Reading antibody variants against TusB

The target is protein TusB from Enterobacter sp.

Target sequence: MLHTLSHSPWHADIEGLLRMLGDGDELLLIQDGVLAAIDGGRFIEILNNAPIKVIALKDDIDARGLAGQISTKIDVVGYTDFVKLAIKHPTQMSW

Starting antibody Fv, numbered sequentially along each chain: VH: QITLKESGPTLVKPTQTLTLTCTFSGFSLSTSDIFVSWIRQPPGKALEWLASILIDKYKFYNPSLKSRLTVTKDTSKNQVVLTMTNMDPVDTATYYCARSIRRDSAYWGQGTLVTVSS VL: DIQMTQSPSSLSTSVGDRVTITCRASQDIIKPLAWYQQKPGKAPKLLIYDATSLQSGVASRFSGSGSGTDFTFTISSLQPEDVATYFCQQYLLDPATFGQGTKLEIK

In silico complex, binder last:
């Protein structure tokens, strides 16, 4: 399953997201969801301990001036790779 | 209606350990995970964040105080507990528990003044 | 740690006046910024979150603006019940940090 976080982790149901994670799931951070990936932020510690791959959209990072502040453990992808992720997973959940 | 209430000693001697309890009413910690924070305010000074807990696996501490703090959640009692070791007169403050900032809620307890003196 | 600097430290003005308080972060915090009202002997009350969003149940005369490092809190028309101390708080990075406060009084 592909999980997509599009809202600030401070204002989204991050707790529900964590309960729904399963093997082979991936988490995609877009829009304000990229705030979860900031090095030194609260949510990066939670994501680093989760048993899933976390990906962030480069365009949304750049739009917020966050280049260079994203944890090195988070994969940063462009739009083409974003489309491939959406095709790869038969089911998706938005947060 | 959700309320939070701090309880514990109001007077503590230097070097003693402080234990404060935050009790929730109108909300069940056993059915929902929420961030709960401990924040203090020395008299006439700015608020200072101490610790936050989501679940036992996810606890966060102010780095300047981390060695002295422990936060736990007891869902069976609907409580969050803060322990602070080696109290000093500079730790005299009003201690608050609060639910995390959310667009639909922000709940603070009334606070409890803790005085640390000989 | 991110330092939050408020200005002014105190303000005395008249009922009906527009009140403006500023908060500056020591580094770019994007938008995770809250404004609180605290009356003597009471817990802080959240007014504004995410720099600009009005908390539920809060009067519409309160507003916030800004992003990055410079943030502004406004009371469009001061009411007698607005006498309090006002604080900003950043919550982008731990430790969350608070401004020293602005004491608001009526002349």
């Amino acid at each position: 399953m592909l999980h997509t976080l599009s809202h600030s982790p401070w204002h989204a149901d991050i707790e529900g997201l964590l309960r729904m994670l399963g093997d082979g799931d991936e988490l995609l951070l877009i829009q304000d969801g990229v705030l979860a990936a900031i090095d030194g932020g609260r949510f990066i510690e939670i994501l680093n301990n989760a048993p899933i791959k976390v990906i962030a959209l480069k365009d949304d990072i750049d739009a917020r001036g966050l280049a260079g502040q994203i944890s090195t453990k988070i994969d940063v992808v462009g739009y083409t790779d974003f489309v491939k992720l959406a095709i790869k997973h038969p089911t998706q959940m938005s947060w | 209606q959700i309320t939070l209430k701090e309880s514990g000693p109001t007077l503590v001697k230097p070097t003693q350990t402080l234990t404060l309890t935050c009790t929730f009413s109108g909300f069940s910690l056993s059915t929902s995970d929420i961030f709960v924070s401990w924040i203090r305010q020395p008299p006439g000074k700015a608020l200072e964040w101490l610790a936050s807990i989501l679940i036992d696996k996810y606890k966060f501490y102010n780095p300047s105080l981390k060695s002295r703090l422990t936060v736990t959640k007891d869902t069976s009692k609907n409580q969050v507990v803060l322990t602070m070791t080696n109290m000093d007169p500079v730790d005299t403050a009003t201690y608050y528990c609060a639910r995390s900032i959310r667009r639909d809620s922000a709940y603070w307890g009334q606070g409890t003044l803790v005085t640390v003196s000989s | 740690d991110i330092q939050m600097t408020q200005s002014p430290s105190s303000l005395s003005t008249s009922v009906g006046d527009r009140v403006t308080i500023t908060c500056r972060a020591s580094q770019d915090i994007i938008k995770p910024l809250a404004w609180y009202q605290q009356k003597p002997g009471k817990a802080p009350k959240l007014l504004i979150y995410d720099a600009t969003s009005l908390q539920s149940g809060v009067a519409s005369r309160f507003s916030g603006s800004g992003s990055g490092t410079d943030f502004t809190f406004t009371i469009s028309s001061l009411q007698p019940e607005d006498v309090a101390t006002y604080f900003c708080q950043q919550y982008l990075l731990d430790p969350a940090t608070f401004g020293q406060g602005t004491k608001l009084e009526i002349k």

All structures and outcomes here come from computational predictions of the binding interface, not from measurements.

What does light-chain P32Q, in CDR-L1, do to the starting design?

Prediction: Predicted binding is improved. The proline only grazes target Leu35, while the longer glutamine also brushes Ser8 and Trp10. The benefit may lie partly with its neighbours: light-chain Asp50 takes over from light-chain Tyr91 in hydrogen bonding to target His11, and light-chain Leu93 and Asp94 engage target Gly40. This variant becomes the template, the design on which further changes are made.

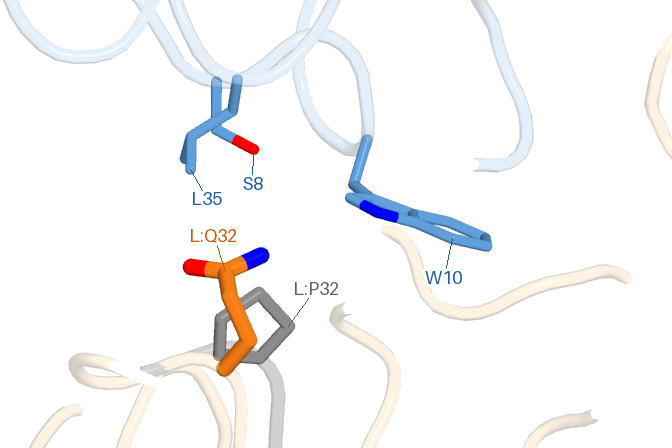
Light-chain P32Q, with the old side chain in gray, the new one in orange, and target Ser8, Trp10 and Leu35 in blue. Each close-up shows one of several predicted models, with close polar atoms joined by dashes; the description keeps to bonds found in a majority of the models.

How does the template respond to heavy-chain K57Q, which removes a positive charge from CDR-H2?

Prediction: Predicted affinity is far lower. The lysine makes only glancing contact with target Asn49, yet with glutamine the antibody cannot be placed on the target with confidence. So small a contact does not explain so large a loss. The lysine stays.

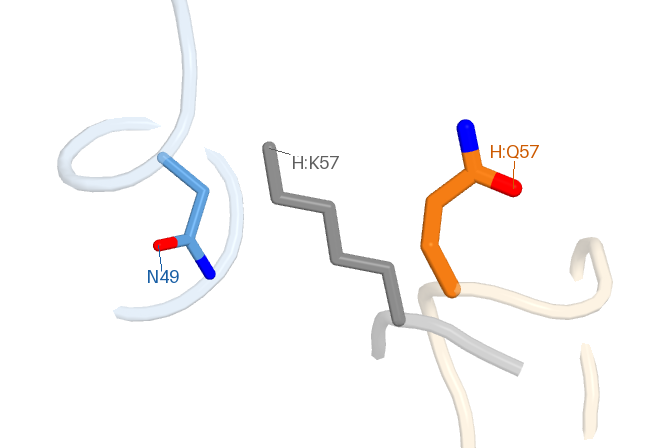
Heavy-chain K57Q, shown with target Asn49.

What happens when heavy-chain R102G removes a side chain from CDR-H3?

Prediction: Predicted binding is essentially unchanged. The arginine skims target Trp10 through Asp13 as well as Glu15, whereas glycine skims only Trp10 and His11. Heavy-chain Arg103 loses a backbone hydrogen bond to target His11, but heavy-chain Asp33 gains a salt bridge to target Arg19, so gains and losses may cancel. The template keeps its arginine.

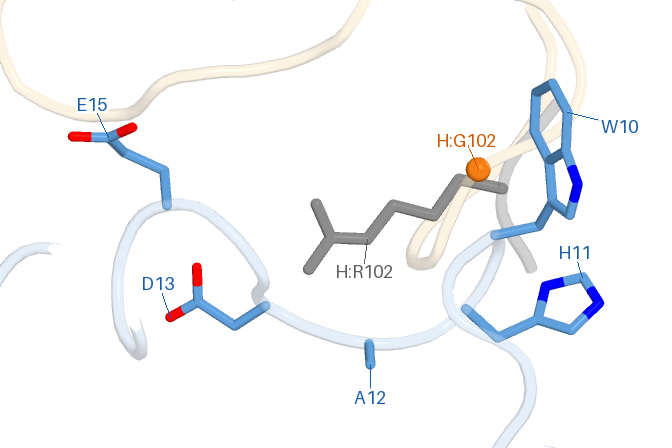
Heavy-chain R102G, shown with target Trp10, His11, Ala12, Asp13 and Glu15.

What follows from heavy-chain K57E, a charge reversal in CDR-H2?

Prediction: The variant comes out far behind in the prediction and is set aside. In place of the lysine's faint contact with target Asn49, there is no reliable bound arrangement to inspect. Since both a neutral and an acidic replacement fare badly, the lysine's charge or length may matter, though the contacts do not show how.

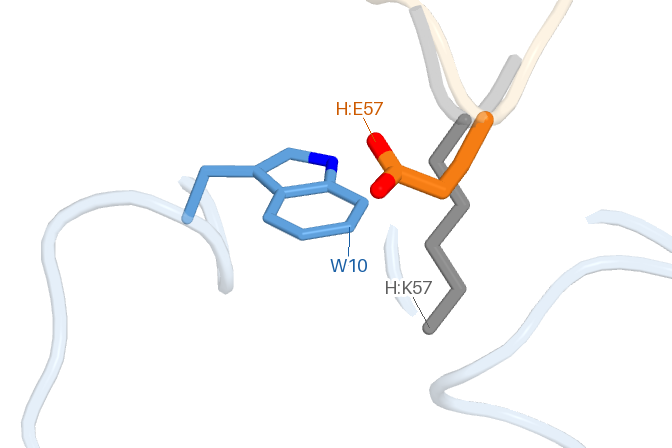
Heavy-chain K57E, with the old binder laid onto the new pose and target Trp10 drawn.

What is the combined effect of heavy-chain L54W in CDR-H2, heavy-chain S100E in CDR-H3 and light-chain A96L in CDR-L3?

Prediction: Predicted affinity increases. Heavy-chain Leu54 hardly reaches target Leu18 and Ile46, but tryptophan lies against both, along with Ile14 and Glu15. A broad ring suits this largely nonpolar, helical surface. Heavy-chain Glu100 forms a salt bridge with target Arg42 and light-chain Leu96 lightly touches the same arginine, where neither original residue has a lasting contact. Heavy-chain Ser52, meanwhile, loses its hydrogen bond to that arginine. This variant alone cannot apportion the credit, and all three changes enter the template.

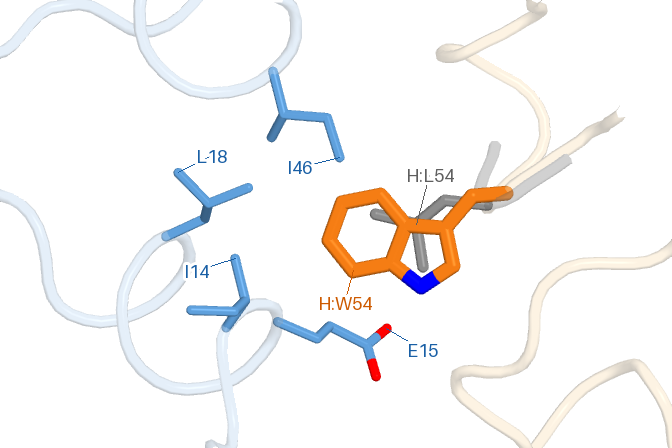
Heavy-chain L54W, shown with target Ile14, Glu15, Leu18 and Ile46.

How does heavy-chain I55L, which moves a side-chain branch in CDR-H2, fare?

Prediction: Predicted affinity stays about the same. Isoleucine and leucine both rest against target Glu15, suggesting that this contact tolerates either shape. The isoleucine is retained.

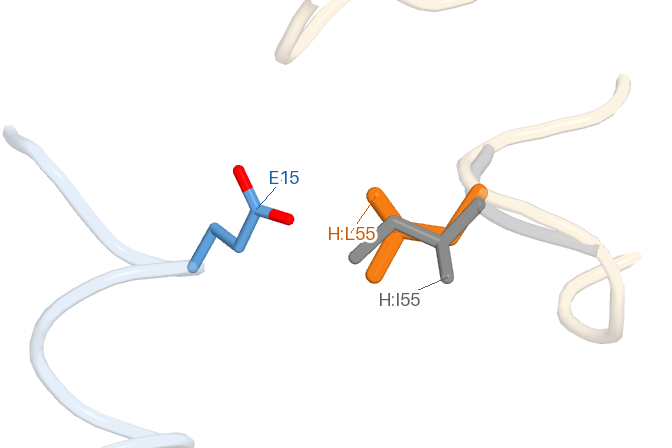
Heavy-chain I55L, shown with target Glu15.

What does light-chain I30N do by putting a polar side chain into CDR-L1?

Prediction: The variant is about level with the template in the prediction. Isoleucine sits against target Leu66, and asparagine against target Leu35 instead. Hydrogen bonds are traded elsewhere: heavy-chain Asp33 and Ser52 gain them to target Ile14 and Arg42, while heavy-chain Arg103 and light-chain Asp94 lose bonds to the target backbone. The exchange appears even, and the template stays as it is.

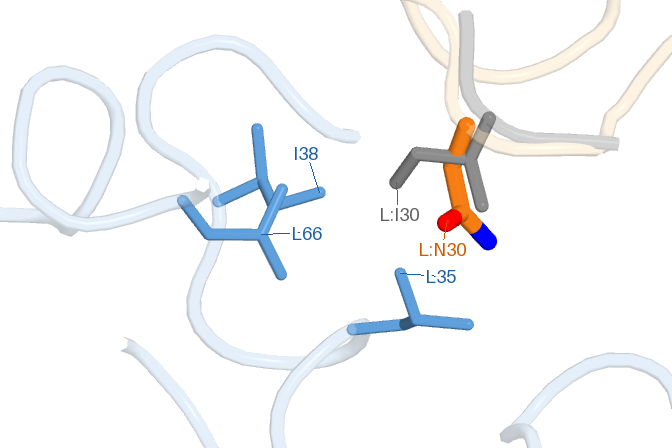
Light-chain I30N, shown with target Leu35, Ile38 and Leu66.

What about light-chain Q27H, also in CDR-L1?

Prediction: Predicted binding is little changed. The glutamine only just reaches target Gln69, and histidine makes no consistent contact, so there is probably little at stake at this edge of the interface. The change is not carried forward.

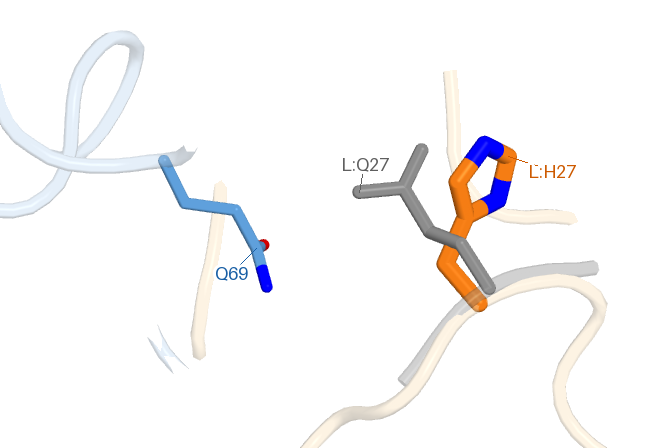
Light-chain Q27H, shown with target Gln69.

What comes of light-chain L93Y, which places an aromatic ring in CDR-L3?

Prediction: Predicted affinity is slightly higher. Leucine lies against target Gly40. Tyrosine keeps that contact, extends to target Ile38 and hydrogen bonds to target Gln69, while light-chain Asp94 settles against target Arg42. A ring with a polar tip seems well matched to a patch that offers both nonpolar surface and an amide partner. This variant becomes the template.

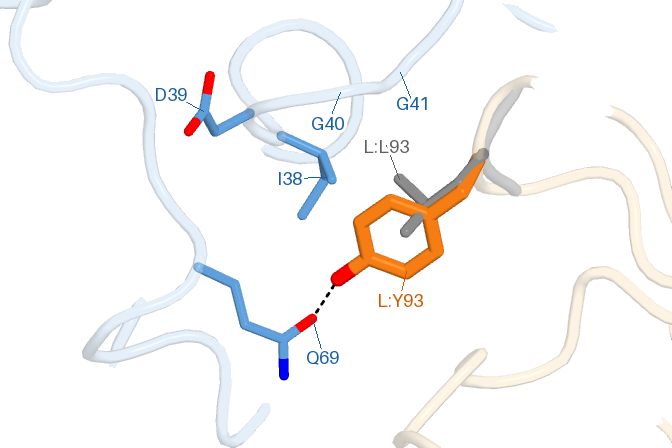
Light-chain L93Y, shown with target Ile38, Asp39, Gly40, Gly41 and Gln69.

How does heavy-chain F35R, exchanging a ring for a positive charge in CDR-H1, compare?

Prediction: Predicted binding is sharply reduced. Phenylalanine nestles against target Arg42, Phe43 and Ile46. Arginine instead hydrogen bonds to the backbone of target Pro9, Trp10 and Ala12 and forms a salt bridge with target Glu15. These bonds apparently cannot repay the lost packing, perhaps because polar groups must give up water to make them. The phenylalanine stays.

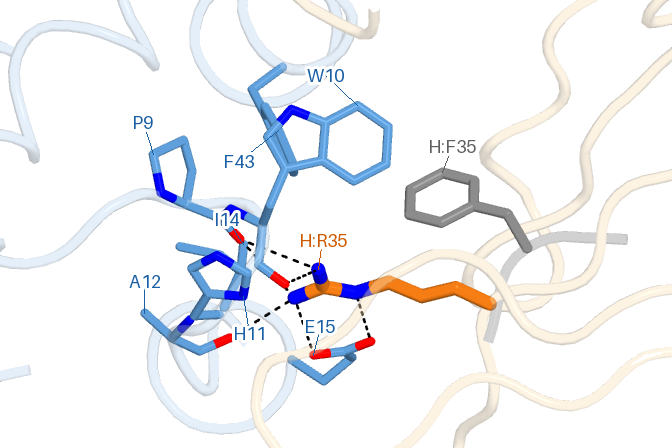
Heavy-chain F35R, shown with target Pro9, Trp10, His11, Ala12, Ile14, Glu15 and Phe43.

What happens when light-chain Q32Y revisits that position in CDR-L1?

Prediction: Predicted affinity holds roughly steady. In this template the glutamine already lies against target Trp10. Tyrosine does too, adding contact with target Leu35 and a hydrogen bond to target Ser8. Why these additions bring no clear advantage is not evident from the contacts. The template keeps glutamine.

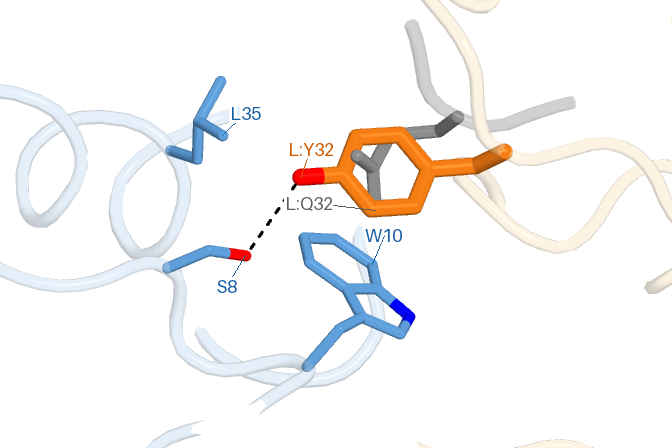
Light-chain Q32Y, shown with target Ser8, Trp10 and Leu35.

What is the effect of a smaller ring in CDR-H2, heavy-chain W54F?

Prediction: Predicted binding is about unchanged. Phenylalanine preserves the tryptophan's contacts with target Ile14, Glu15 and Ile46, though not Leu18. Heavy-chain Asp33 also gains hydrogen bonds to the backbone of target Ile14 and Glu15, which may compensate. Either ring seems to cover enough of the patch, and tryptophan remains in the template.

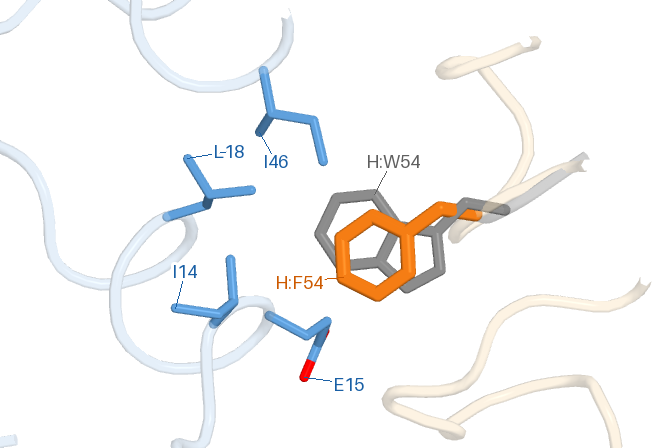
Heavy-chain W54F, shown with target Ile14, Glu15, Leu18 and Ile46.

And what of an aliphatic side chain there, heavy-chain W54L?

Prediction: Predicted affinity decreases greatly. Leucine holds on to target Glu15 but lets go of Ile14, Leu18 and Ile46. New contacts elsewhere, including a salt bridge from heavy-chain Arg102 to target Glu15, do not make up the difference. Because this variant undoes just one part of the earlier triple change, it shows that the ring matters in this template, probably by covering the nonpolar patch. Tryptophan is kept.

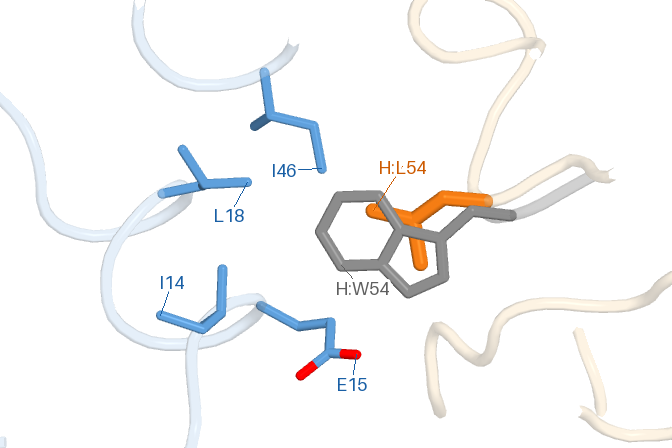
Heavy-chain W54L, shown with target Ile14, Glu15, Leu18 and Ile46.

How does light-chain D50N, turning an acid into an amide in CDR-L2, play out?

Prediction: Predicted binding is reduced. Aspartate hydrogen bonds to target His11, whereas asparagine merely rests against it. The two side chains are nearly the same size, which suggests that the carboxylate is the better partner for this histidine. The aspartate stays.

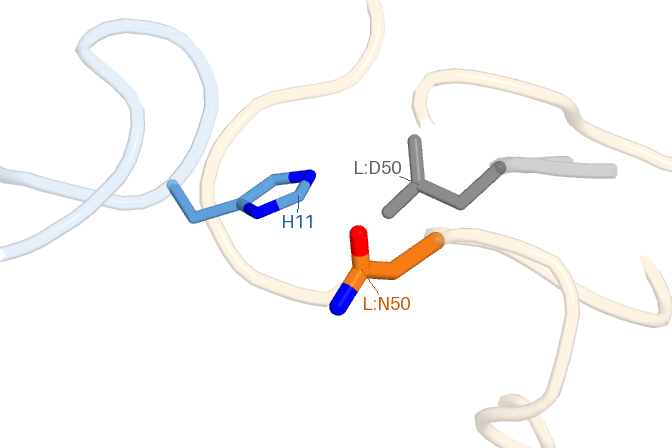
Light-chain D50N, shown with target His11.

What do heavy-chain Y58L in CDR-H2, heavy-chain R103N in CDR-H3 and light-chain Y91M in CDR-L3 do together?

Prediction: Predicted affinity is much lower, and the antibody shifts on the target. Heavy-chain Arg103 hydrogen bonds to the backbone of target Trp10, His11 and Ala12, but asparagine retains only the packing against His11. The other positions gain partners: heavy-chain Leu58 adds target Glu45 and Asn49 to the tyrosine's contact with Ile46, and light-chain Met91 keeps target Trp10 while adding a backbone hydrogen bond to it and contact with His11. Losing the arginine's hold on the loop is a plausible cause, but no change is tested alone. None is adopted.

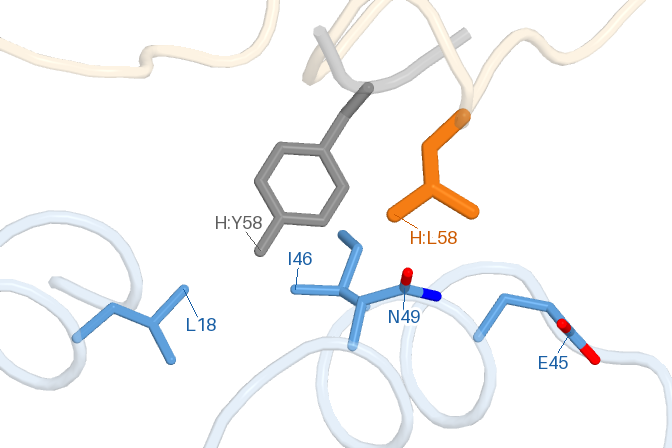
Heavy-chain Y58L, shown with target Leu18, Glu45, Ile46 and Asn49.

What does light-chain I30N do now that the template carries light-chain Tyr93?

Prediction: It comes out slightly ahead in the prediction and is kept. As before, the change trades contact with target Leu66 for Leu35, but this time light-chain Asp28 gains a backbone hydrogen bond to target Gln69. Light-chain Tyr93 bonds to the same glutamine and may help position it, although so small a difference calls for caution.

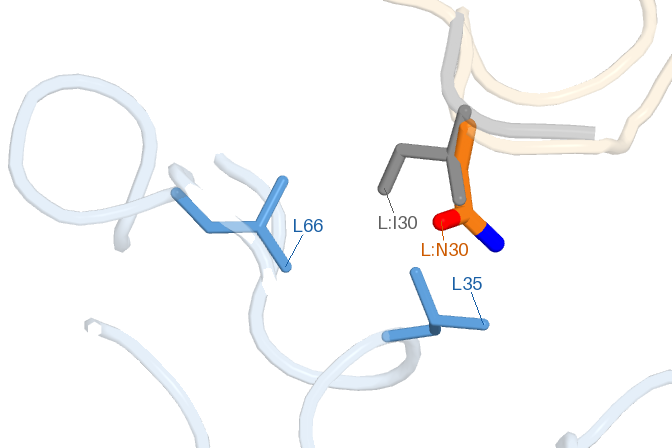
Light-chain I30N, shown with target Leu35 and Leu66.

This variant is the best overall, with a confidently modelled interface and predicted binding far better than that of the start. It carries heavy-chain L54W and S100E, and light-chain I30N, P32Q, L93Y and A96L.

Final sequence: VH: QITLKESGPTLVKPTQTLTLTCTFSGFSLSTSDIFVSWIRQPPGKALEWLASIWIDKYKFYNPSLKSRLTVTKDTSKNQVVLTMTNMDPVDTATYYCAREIRRDSAYWGQGTLVTVSS VL: DIQMTQSPSSLSTSVGDRVTITCRASQDINKQLAWYQQKPGKAPKLLIYDATSLQSGVASRFSGSGSGTDFTFTISSLQPEDVATYFCQQYLYDPLTFGQGTKLEIK

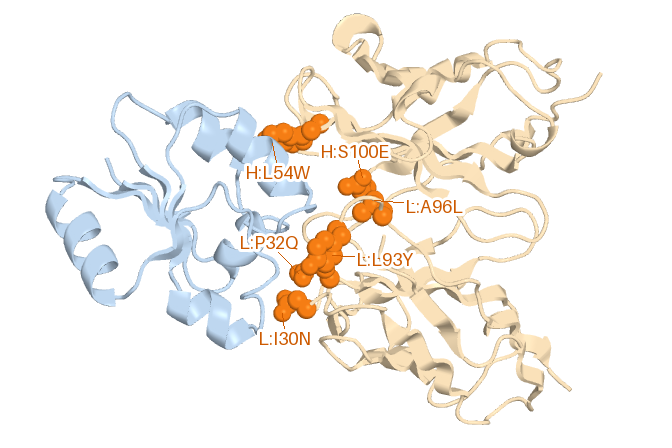
The whole final complex, with the target in pale blue, the binder in pale orange and the side chains that differ from the start as orange spheres.

What, then, does TusB want from a binder? On its helices, the predictions favor aromatic side chains: phenylalanine at heavy-chain 35 against target Arg42, Phe43 and Ile46, and tryptophan or phenylalanine at heavy-chain 54 against target Ile14, Glu15 and Ile46. Heavy-chain Tyr58 and Phe60 add to the packing around target Ile46, and heavy-chain Glu100 and light-chain Asp94 offer acids to target Arg42, though none of these is tested alone.

On the target's loops, the predictions favor well-placed polar groups alongside packing. Light-chain 50 does better with aspartate than asparagine opposite target His11, and heavy-chain Arg103 bonds to the nearby target backbone. Light-chain 32 accepts glutamine or tyrosine against target Trp10. Light-chain Tyr93, reaching target Ile38 and Gln69, gives a small predicted gain, as does light-chain Asn30 in its company.

The predictions argue against arginine at heavy-chain 35, leucine at heavy-chain 54, glutamine or glutamate in place of heavy-chain Lys57, and the combination of heavy-chain Y58L and R103N with light-chain Y91M. Heavy-chain 55 and 102 and light-chain 27 tolerate the changes tried. Above all, the predictions favor preserving the aromatic packing on the helices over trading it for new polar contacts.